The target was the cellobiose-specific IIA component of an Enterococcus PTS system.

Target sequence: MDSEKIQEISFELILASGDARTMIHQAFEQMRISSCQEAQELLDTANDSLVKAHRIQSKMLQEYASGTSFTCDILLIHAQDHLMTTMTLREVALEMLRIYQKMNRLEEAIQCRSADGE

Starting minibinder: GIEEHLRRARRLGERLLRAVAGGVTQAELDRFAAEHRRIVADMLRDHPDPSDPDLAGARAGFFMQVVSTHTTIQAALAALS

Predicted starting complex, target first:
Amino acid sequence: MDSEKIQEISFELILASGDARTMIHQAFEQMRISSCQEAQELLDTANDSLVKAHRIQSKMLQEYASGTSFTCDILLIHAQDHLMTTMTLREVALEMLRIYQKMNRLEEAIQCRSADGE
Amino acid sequence: GIEEHLRRARRLGERLLRAVAGGVTQAELDRFAAEHRRIVADMLRDHPDPSDPDLAGARAGFFMQVVSTHTTIQAALAALS
């Protein structure tokens, strides 16, 4: 793979990671307004963008395994770093979603007890 | 599992760095490259679905290791020419 191809792949990885990161931040916004179903859907859609990045990397590995060489540059390293940090952010967002869902259920239970006692 | 492939790749990278430090030959570098490509091929055969979310972190780590080892081999080859 020549350096122009590696640069194209690197930009595709950055764009896919950026798309996913945007959806993850939107999911946090939805969690804050108790829209947990929408937050879950955004996190699932963010995963689709990350899967695109993994498919690109898998194709690179297939070409490498078959004998093709490539040159690593700072852009490819940056793209990989962006991808890994975005994957971690999504994992944290999924845990936060579970926390918000539990808090919403507890809040509903408290409101029901207050209404019954009144 | 994929962590075993990652450990294989890391051990190869360590062997490569020691060989380079001790004065590596072209023939040795060619053998390292062939072994490395086999490790990558084995991982791809055993874990062909890049969309598996349980493997995503390990796949990313494996890719970084492949880039590191390949770059080291290419730099060592260039130094011999």

All structures and outcomes here were predicted by computer, not measured in an experiment.

The first design made the change Gly57→Arg in helix 3 of the binder, where glycine had only grazed the target's Met87. The modelled interface improved, and this design became the template for further changes. Arg57 lay against the target's Met84, hydrogen-bonded to its Thr88 and formed a salt bridge with its Glu91. The long, positive side chain probably helped by reaching polar partners that glycine could not.

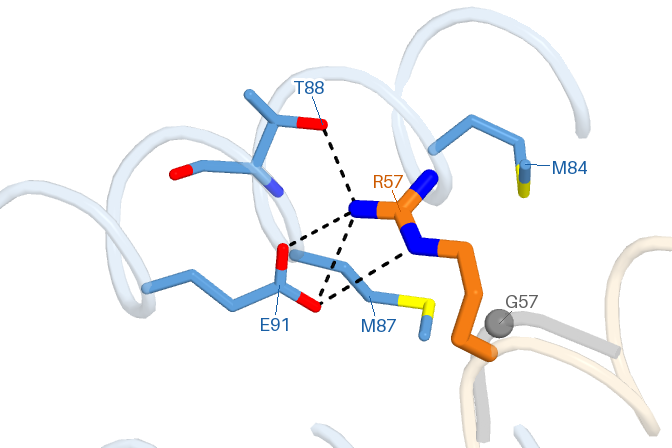
Gly57→Arg, with the old residue in gray, the new side chain in orange and target Met84, Met87, Thr88 and Glu91 in blue. Each close-up shows one of several predicted models, with close polar atoms joined by dashes; only those that persist from model to model count as bonds in the text.

The next design combined His36→Ile and Arg37→Thr in helix 2 with Arg57→Leu. His36 had hydrogen-bonded to target Tyr64, Arg37 to the target backbone at Tyr64, Gly67 and Thr68, and Arg57 had engaged target Thr88 and Glu91. Predicted affinity decreased sharply, and the binder could not be placed reliably. Lost polar bonds were a plausible cause, though no single change could be blamed.

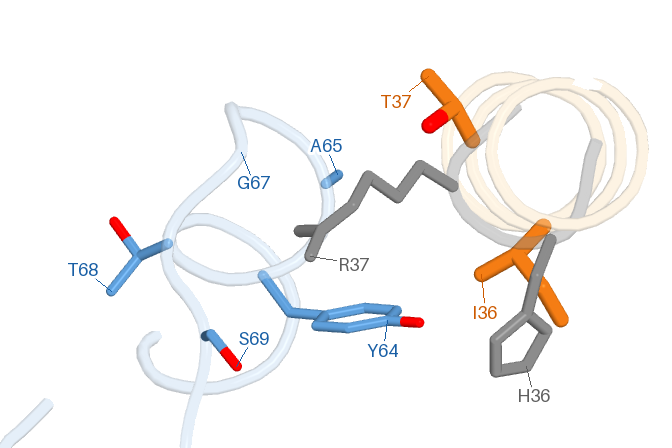
Arg37→Thr and His36→Ile, overlaid on the template's pose, near target Tyr64, Gly67 and Thr68.

Pro50→Val altered the binder loop before helix 3, where proline had rested on the target's His54, Arg55 and Ser58. By the model, this design was more likely to bind, and it became the template. Val50 still met target His54 and Arg55, and binder Arg59 now reached that histidine too. Removing the rigid proline may have let the loop settle more favorably.

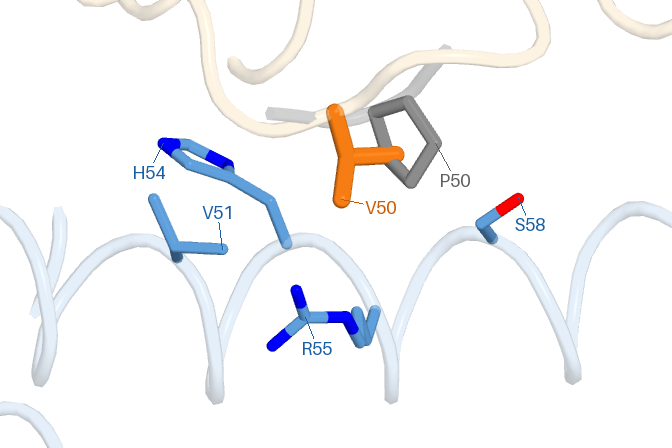
Pro50→Val beside target Val51, His54, Arg55 and Ser58.

Arg37→Leu, Arg57→Ile and Phe63→Asn came together. The arginines had bonded to the target around Gly67 and Glu91 respectively, while Phe63, in helix 3, had nestled among target Gln57, Met60, Leu61 and Gln80. The modelled interface deteriorated greatly, leaving no trustworthy arrangement. Greasy side chains at polar sites, or a small polar one at a largely greasy site, could each have contributed.

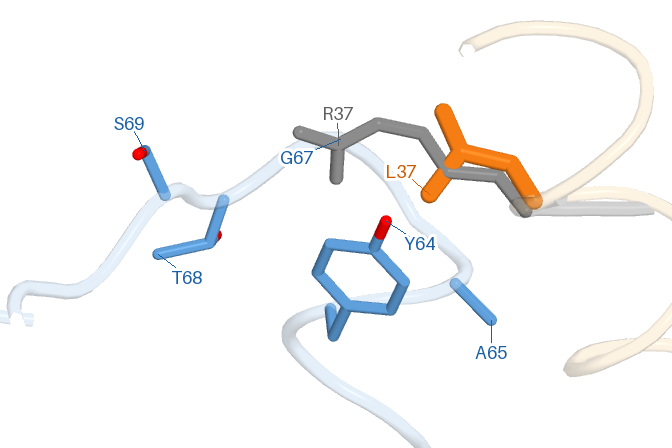
Arg37→Leu, overlaid on the template's pose, near target Tyr64, Gly67 and Thr68.

Ala56→Leu enlarged a helix 3 residue that had touched the target's His54. Predicted affinity decreased. Leu56 reached target Val51 and added a backbone hydrogen bond to His54, but binder Val50 and Arg59 both lost contact with that histidine. Among these neighbors, leucine seemed to displace more than it supplied.

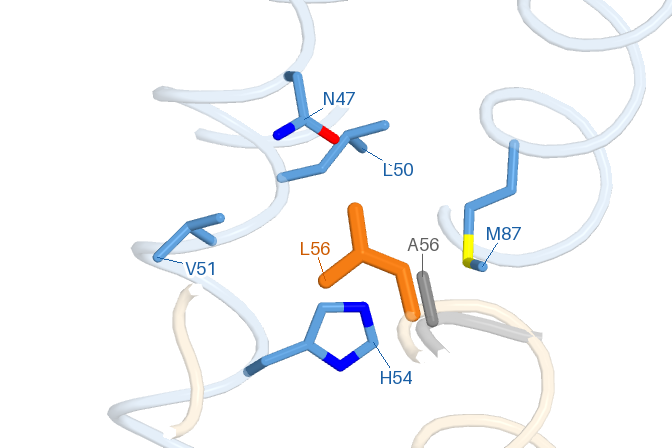
Ala56→Leu with target Asn47, Leu50, Val51, His54 and Met87.

Ala60→Ser added a hydroxyl in helix 3, where alanine had touched target Met87 and made a backbone hydrogen bond to target Gln80. Predicted affinity was essentially unchanged, and the template kept alanine. Serine preserved the bond and leaned on target Met84 instead, suggesting that either small side chain fitted.

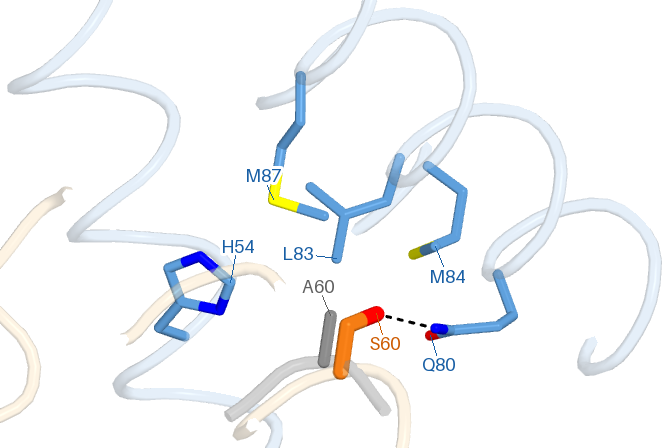
Ala60→Ser near target Gln80, Leu83, Met84 and Met87.

Asp54→Arg reversed the charge of a helix 3 residue that had no consistent contact with the target. The design was about as likely to bind, by the model, and was not kept. Arginine found no lasting partner either, which probably explained why the charge mattered so little.

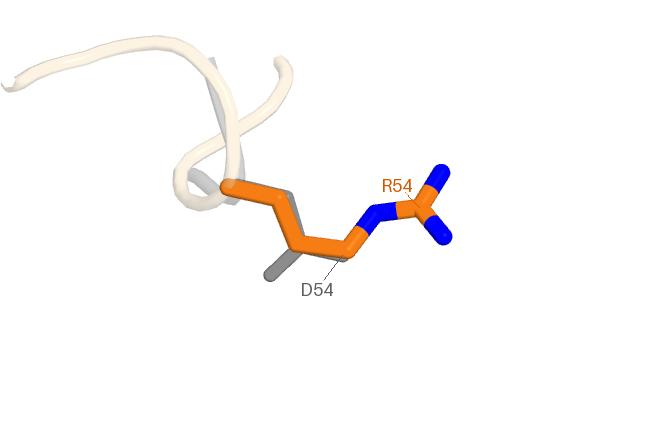
Asp54→Arg, with no target residue near enough to be drawn.

Arg37→Val, made alone, replaced the side chain that had bonded to the target backbone and lain against its Tyr64 and Gly67. Predicted affinity decreased steeply, and no dependable complex emerged. Valine's short, nonpolar side chain cannot donate hydrogen bonds, so the arginine's bonds were likely an anchor for the whole binder.

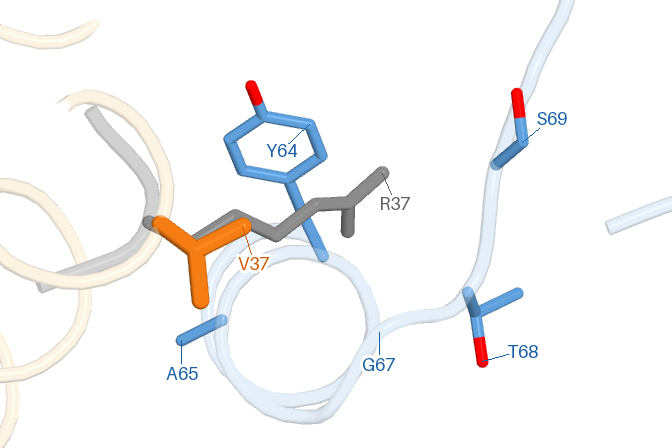
Arg37→Val, overlaid on the template's pose, near target Tyr64, Gly67 and Thr68.

Another design joined Arg37→Lys, Ser51→Thr and Ala60→Lys. Arg37 had held the target backbone, Ser51 in the binder's loop had touched target Val51, and Ala60 had sat against target Gln80 and Met87. The model made this design far less likely to bind and left its placement uncertain. Lysine may have lacked arginine's spread of hydrogen-bond donors, but crowding at binder position 60 was also possible, and the effects could not be separated.

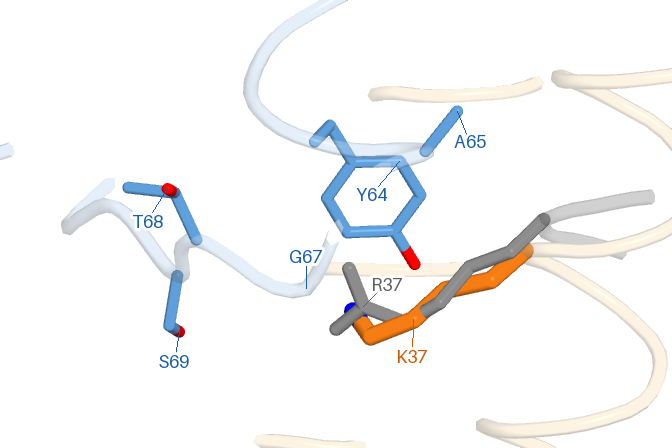
Arg37→Lys beside target Tyr64, Gly67 and Thr68.

Ala41→Glu, Phe63→His and Gln74→Gly followed. Ala41 in helix 2 had only brushed target Ala65, as Gln74 in helix 3 had target Ser69, whereas Phe63 had filled the site by target Met60 and Leu61. The modelled interface deteriorated severely. His63 hydrogen-bonded to target Gln80 but left Met60, Glu41 stayed marginal, and Gly74 had no stable contact. Binder Met64 gained target Met84, while binder Arg37 and Ala60 lost their bonds to target Gly67 and Gln80 respectively. A more polar ring in a hydrophobic site was one possible cause.

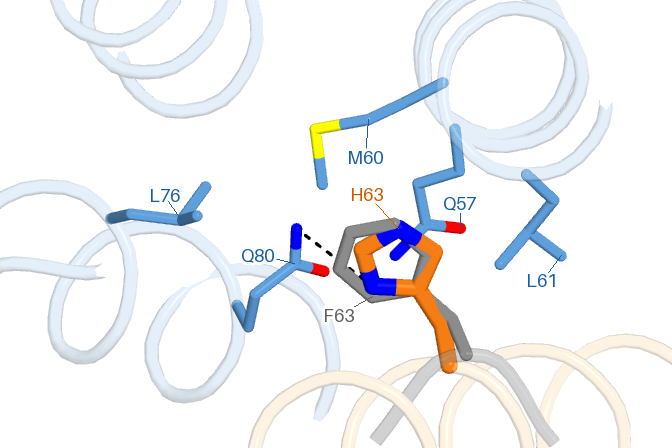
Phe63→His among target Gln57, Met60, Leu61, Leu76 and Gln80.

His70→Asp replaced a helix 3 ring that had pressed against target Tyr64, Ser69 and Phe70, hydrogen-bonding to Ser69 and the Phe70 backbone. Predicted affinity decreased greatly. Asp70 made no persistent contact, the binder shifted, and its Val40 parted from target Ala65. Aspartate probably could neither cover that surface nor donate hydrogen bonds as histidine can.

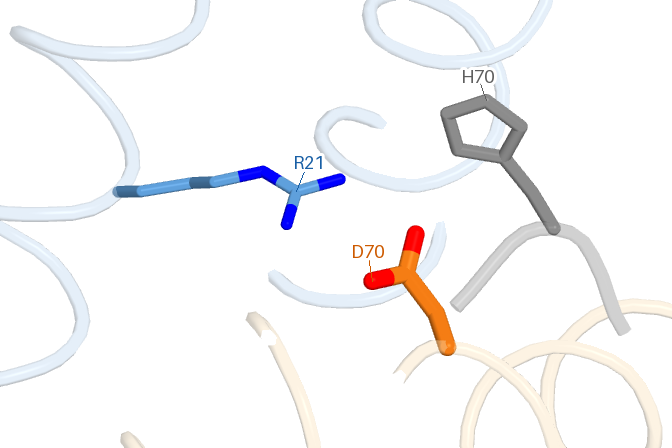
His70→Asp near target Arg21, with the old binder overlaid on the new pose.

Gln74→Tyr put an aromatic ring where the binder had just skimmed target Ser69. The modelled interface deteriorated. Tyr74 settled against Ser69, but binder His70 lost its hydrogen bond to that serine. The added contact had apparently come at the expense of a more useful one.

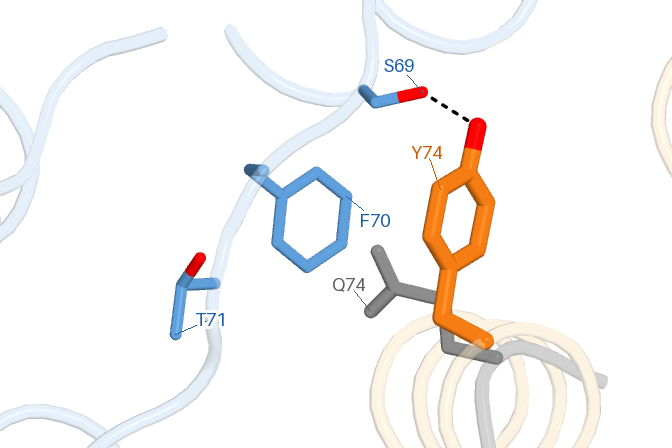
Gln74→Tyr beside target Ser69, Phe70 and Thr71.

Leu44→Phe, Arg59→Lys and Thr71→Ile were made at once. Leu44 in helix 2 had contacted target Leu61 and Gln62; in helix 3, Arg59 had met target His54, and Thr71 had scarcely reached target Cys72. By the model, the design was much less likely to bind. With no credible pose to inspect, contacts could not explain why.

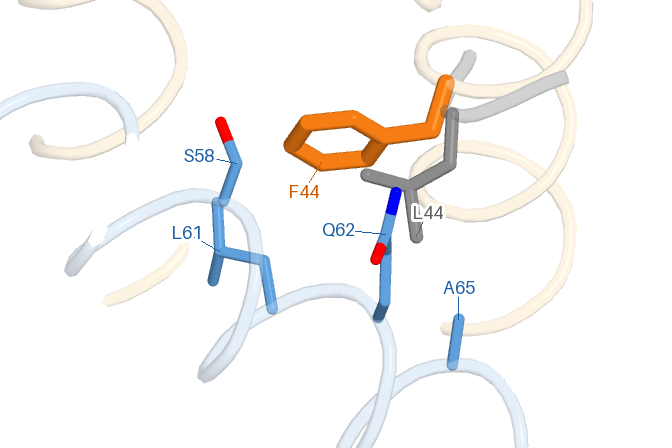
Leu44→Phe near target Ser58, Leu61, Gln62 and Ala65.

Ala56→Thr returned to the binder alanine that lay against target His54. Predicted affinity decreased. Threonine kept that contact, and binder Arg57 even gained one with target Met87, so the contacts offered no clear explanation.

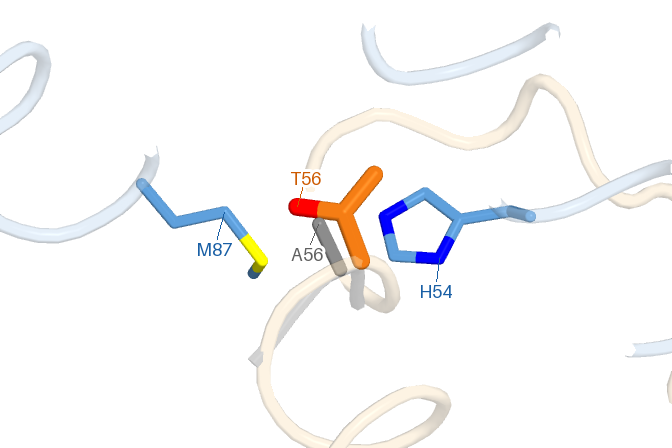
Ala56→Thr with target His54 and Met87.

Ala41→Ile added bulk where helix 2 had lightly touched target Ala65. The modelled interface deteriorated. Ile41 made fuller contact with Ala65, but binder Arg37, a turn away, lost its bonds to the target backbone at Gly67 and Thr68. The larger side chain may have nudged that anchor out of position.

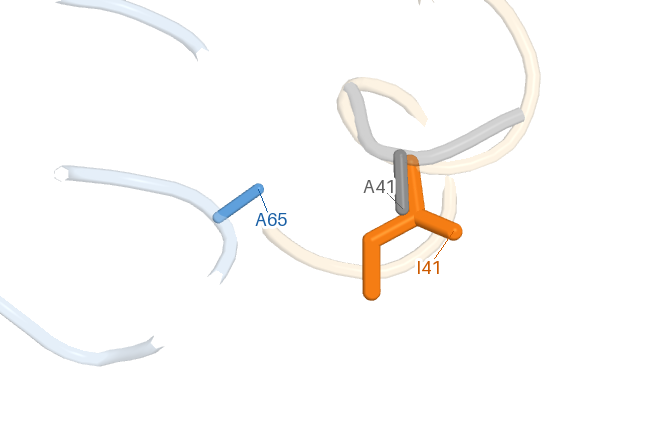
Ala41→Ile beside target Ala65.

Asp54→Arg, Ala56→Leu and Arg59→Phe were then combined in helix 3. Asp54 had lacked a regular partner, while Ala56 and Arg59 had both touched target His54. Predicted affinity increased greatly, and this design became the template. Leu56 lay against target Leu50, Val51 and His54, Phe59 covered target His54, Ser58 and Leu61, and Arg54 remained unengaged.

Elsewhere, binder Asp49 formed a salt bridge with target Arg55, binder Val50 gained a backbone hydrogen bond to target His54, and binder Leu44 reached target Ser58. Binder Val50 and Ser51 gave up target Arg55 and Val51 respectively. Alone, Leu56 had been unfavorable and Arg54 neutral, so Phe59 probably mattered, perhaps by forming a continuous hydrophobic surface with the leucine. It was never tried by itself, however, and the credit belonged to the combination.

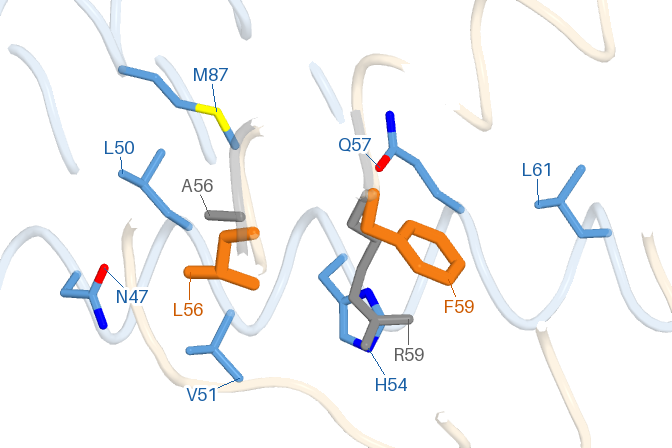
Ala56→Leu and Arg59→Phe with target Leu50, Val51, His54 and Leu61.

On this template, Arg37→Ile exchanged the arginine bonded to the target backbone for a branched hydrocarbon. The design was far less likely to bind, by the model, which found no convincing placement. As with valine, missing hydrogen bonds were the likely reason, and the gains around target His54 did not compensate.

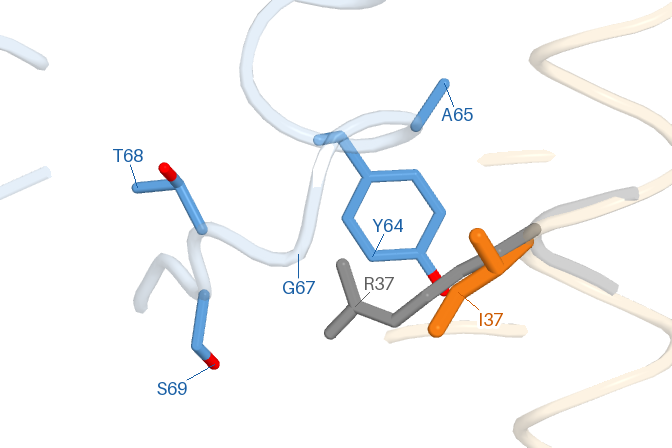
Arg37→Ile, overlaid on the template's pose, near target Tyr64, Gly67 and Thr68.

Val67→Glu introduced a charge in helix 3, where valine had fitted against target Phe70, Cys72 and Leu76. Predicted affinity decreased. Glu67 kept Cys72 and Leu76 but lost Phe70. Binder Ala60 lost its bond to target Gln80 and binder Phe63 its contact with target Leu76, although binder Met64 gained target Met84. Burying a carboxylate in this oily patch was probably costly.

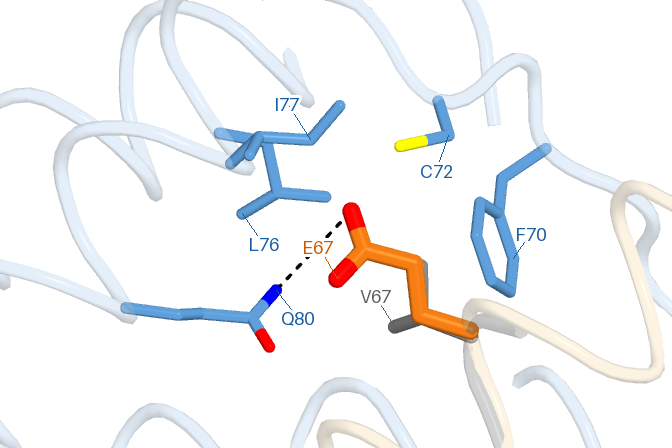
Val67→Glu among target Phe70, Cys72, Leu76, Ile77 and Gln80.

Leu44→Phe was tried alone, replacing a leucine that now touched target Ser58, Leu61 and Gln62. The modelled interface deteriorated. Phe44 kept the same partners, and binder Phe59 gained target Gln57, so the contacts did not account for the result. The rigid ring may simply have fitted less well.

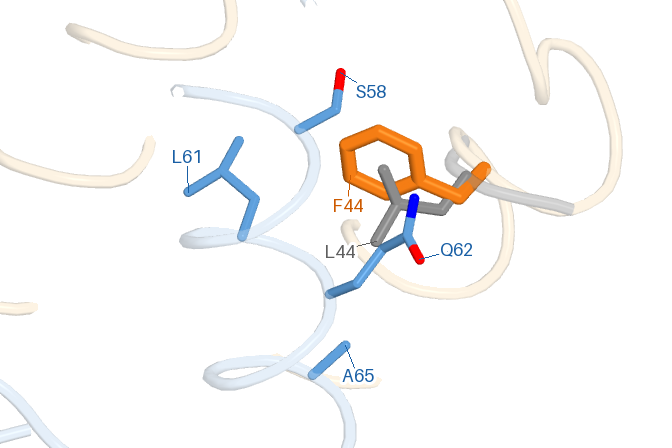
Leu44→Phe beside target Ser58, Leu61, Gln62 and Ala65.

The best design overall carried Pro50→Val, Asp54→Arg, Ala56→Leu, Gly57→Arg and Arg59→Phe. Its interface was predicted with confidence, and by the model it was far more likely to bind than the starting design.

Final minibinder: GIEEHLRRARRLGERLLRAVAGGVTQAELDRFAAEHRRIVADMLRDHPDVSDPRLLRAFAGFFMQVVSTHTTIQAALAALS

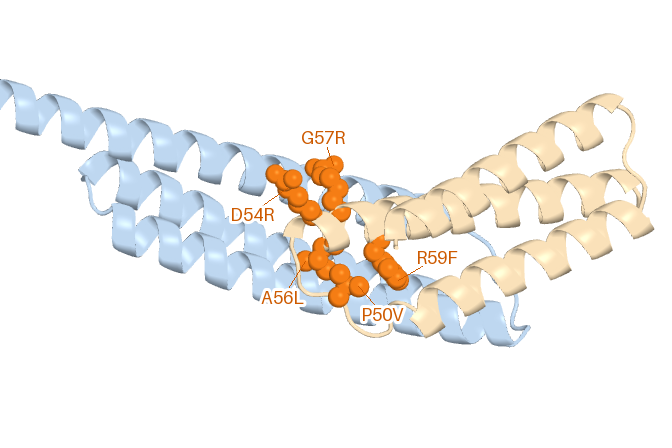
The whole final complex, with the target in pale blue, the binder in pale orange and side chains that differ from the start as orange spheres.

The predictions favored a binder with a hydrophobic center and polar anchors around it. At one end, binder Arg37 and His70 hydrogen-bonded to the target loop from Gly67 to Phe70, with binder His36 on target Tyr64. Every design that replaced Arg37 or His70 fared far worse. At the other end, binder Arg57 paired with target Thr88 and Glu91, and binder Asp49 with target Arg55. Between them, binder Val40, Leu44, Phe62, Phe63, Val66 and Val67 covered the target surface around Leu61, Tyr64 and Leu76. Near target His54, the model preferred binder Val50 to proline, and favored Leu56 only in the combination that included Phe59. Binder position 60 accepted small alanine or serine, and position 54 tolerated either charge.

The predictions argued against putting charge in the hydrophobic center and, less certainly, against polar replacements for binder Phe63. They also disfavored extra bulk at binder positions 41, 44 and 74. At 41 and 74, the new contact came with the loss of hydrogen bonding by a neighboring anchor.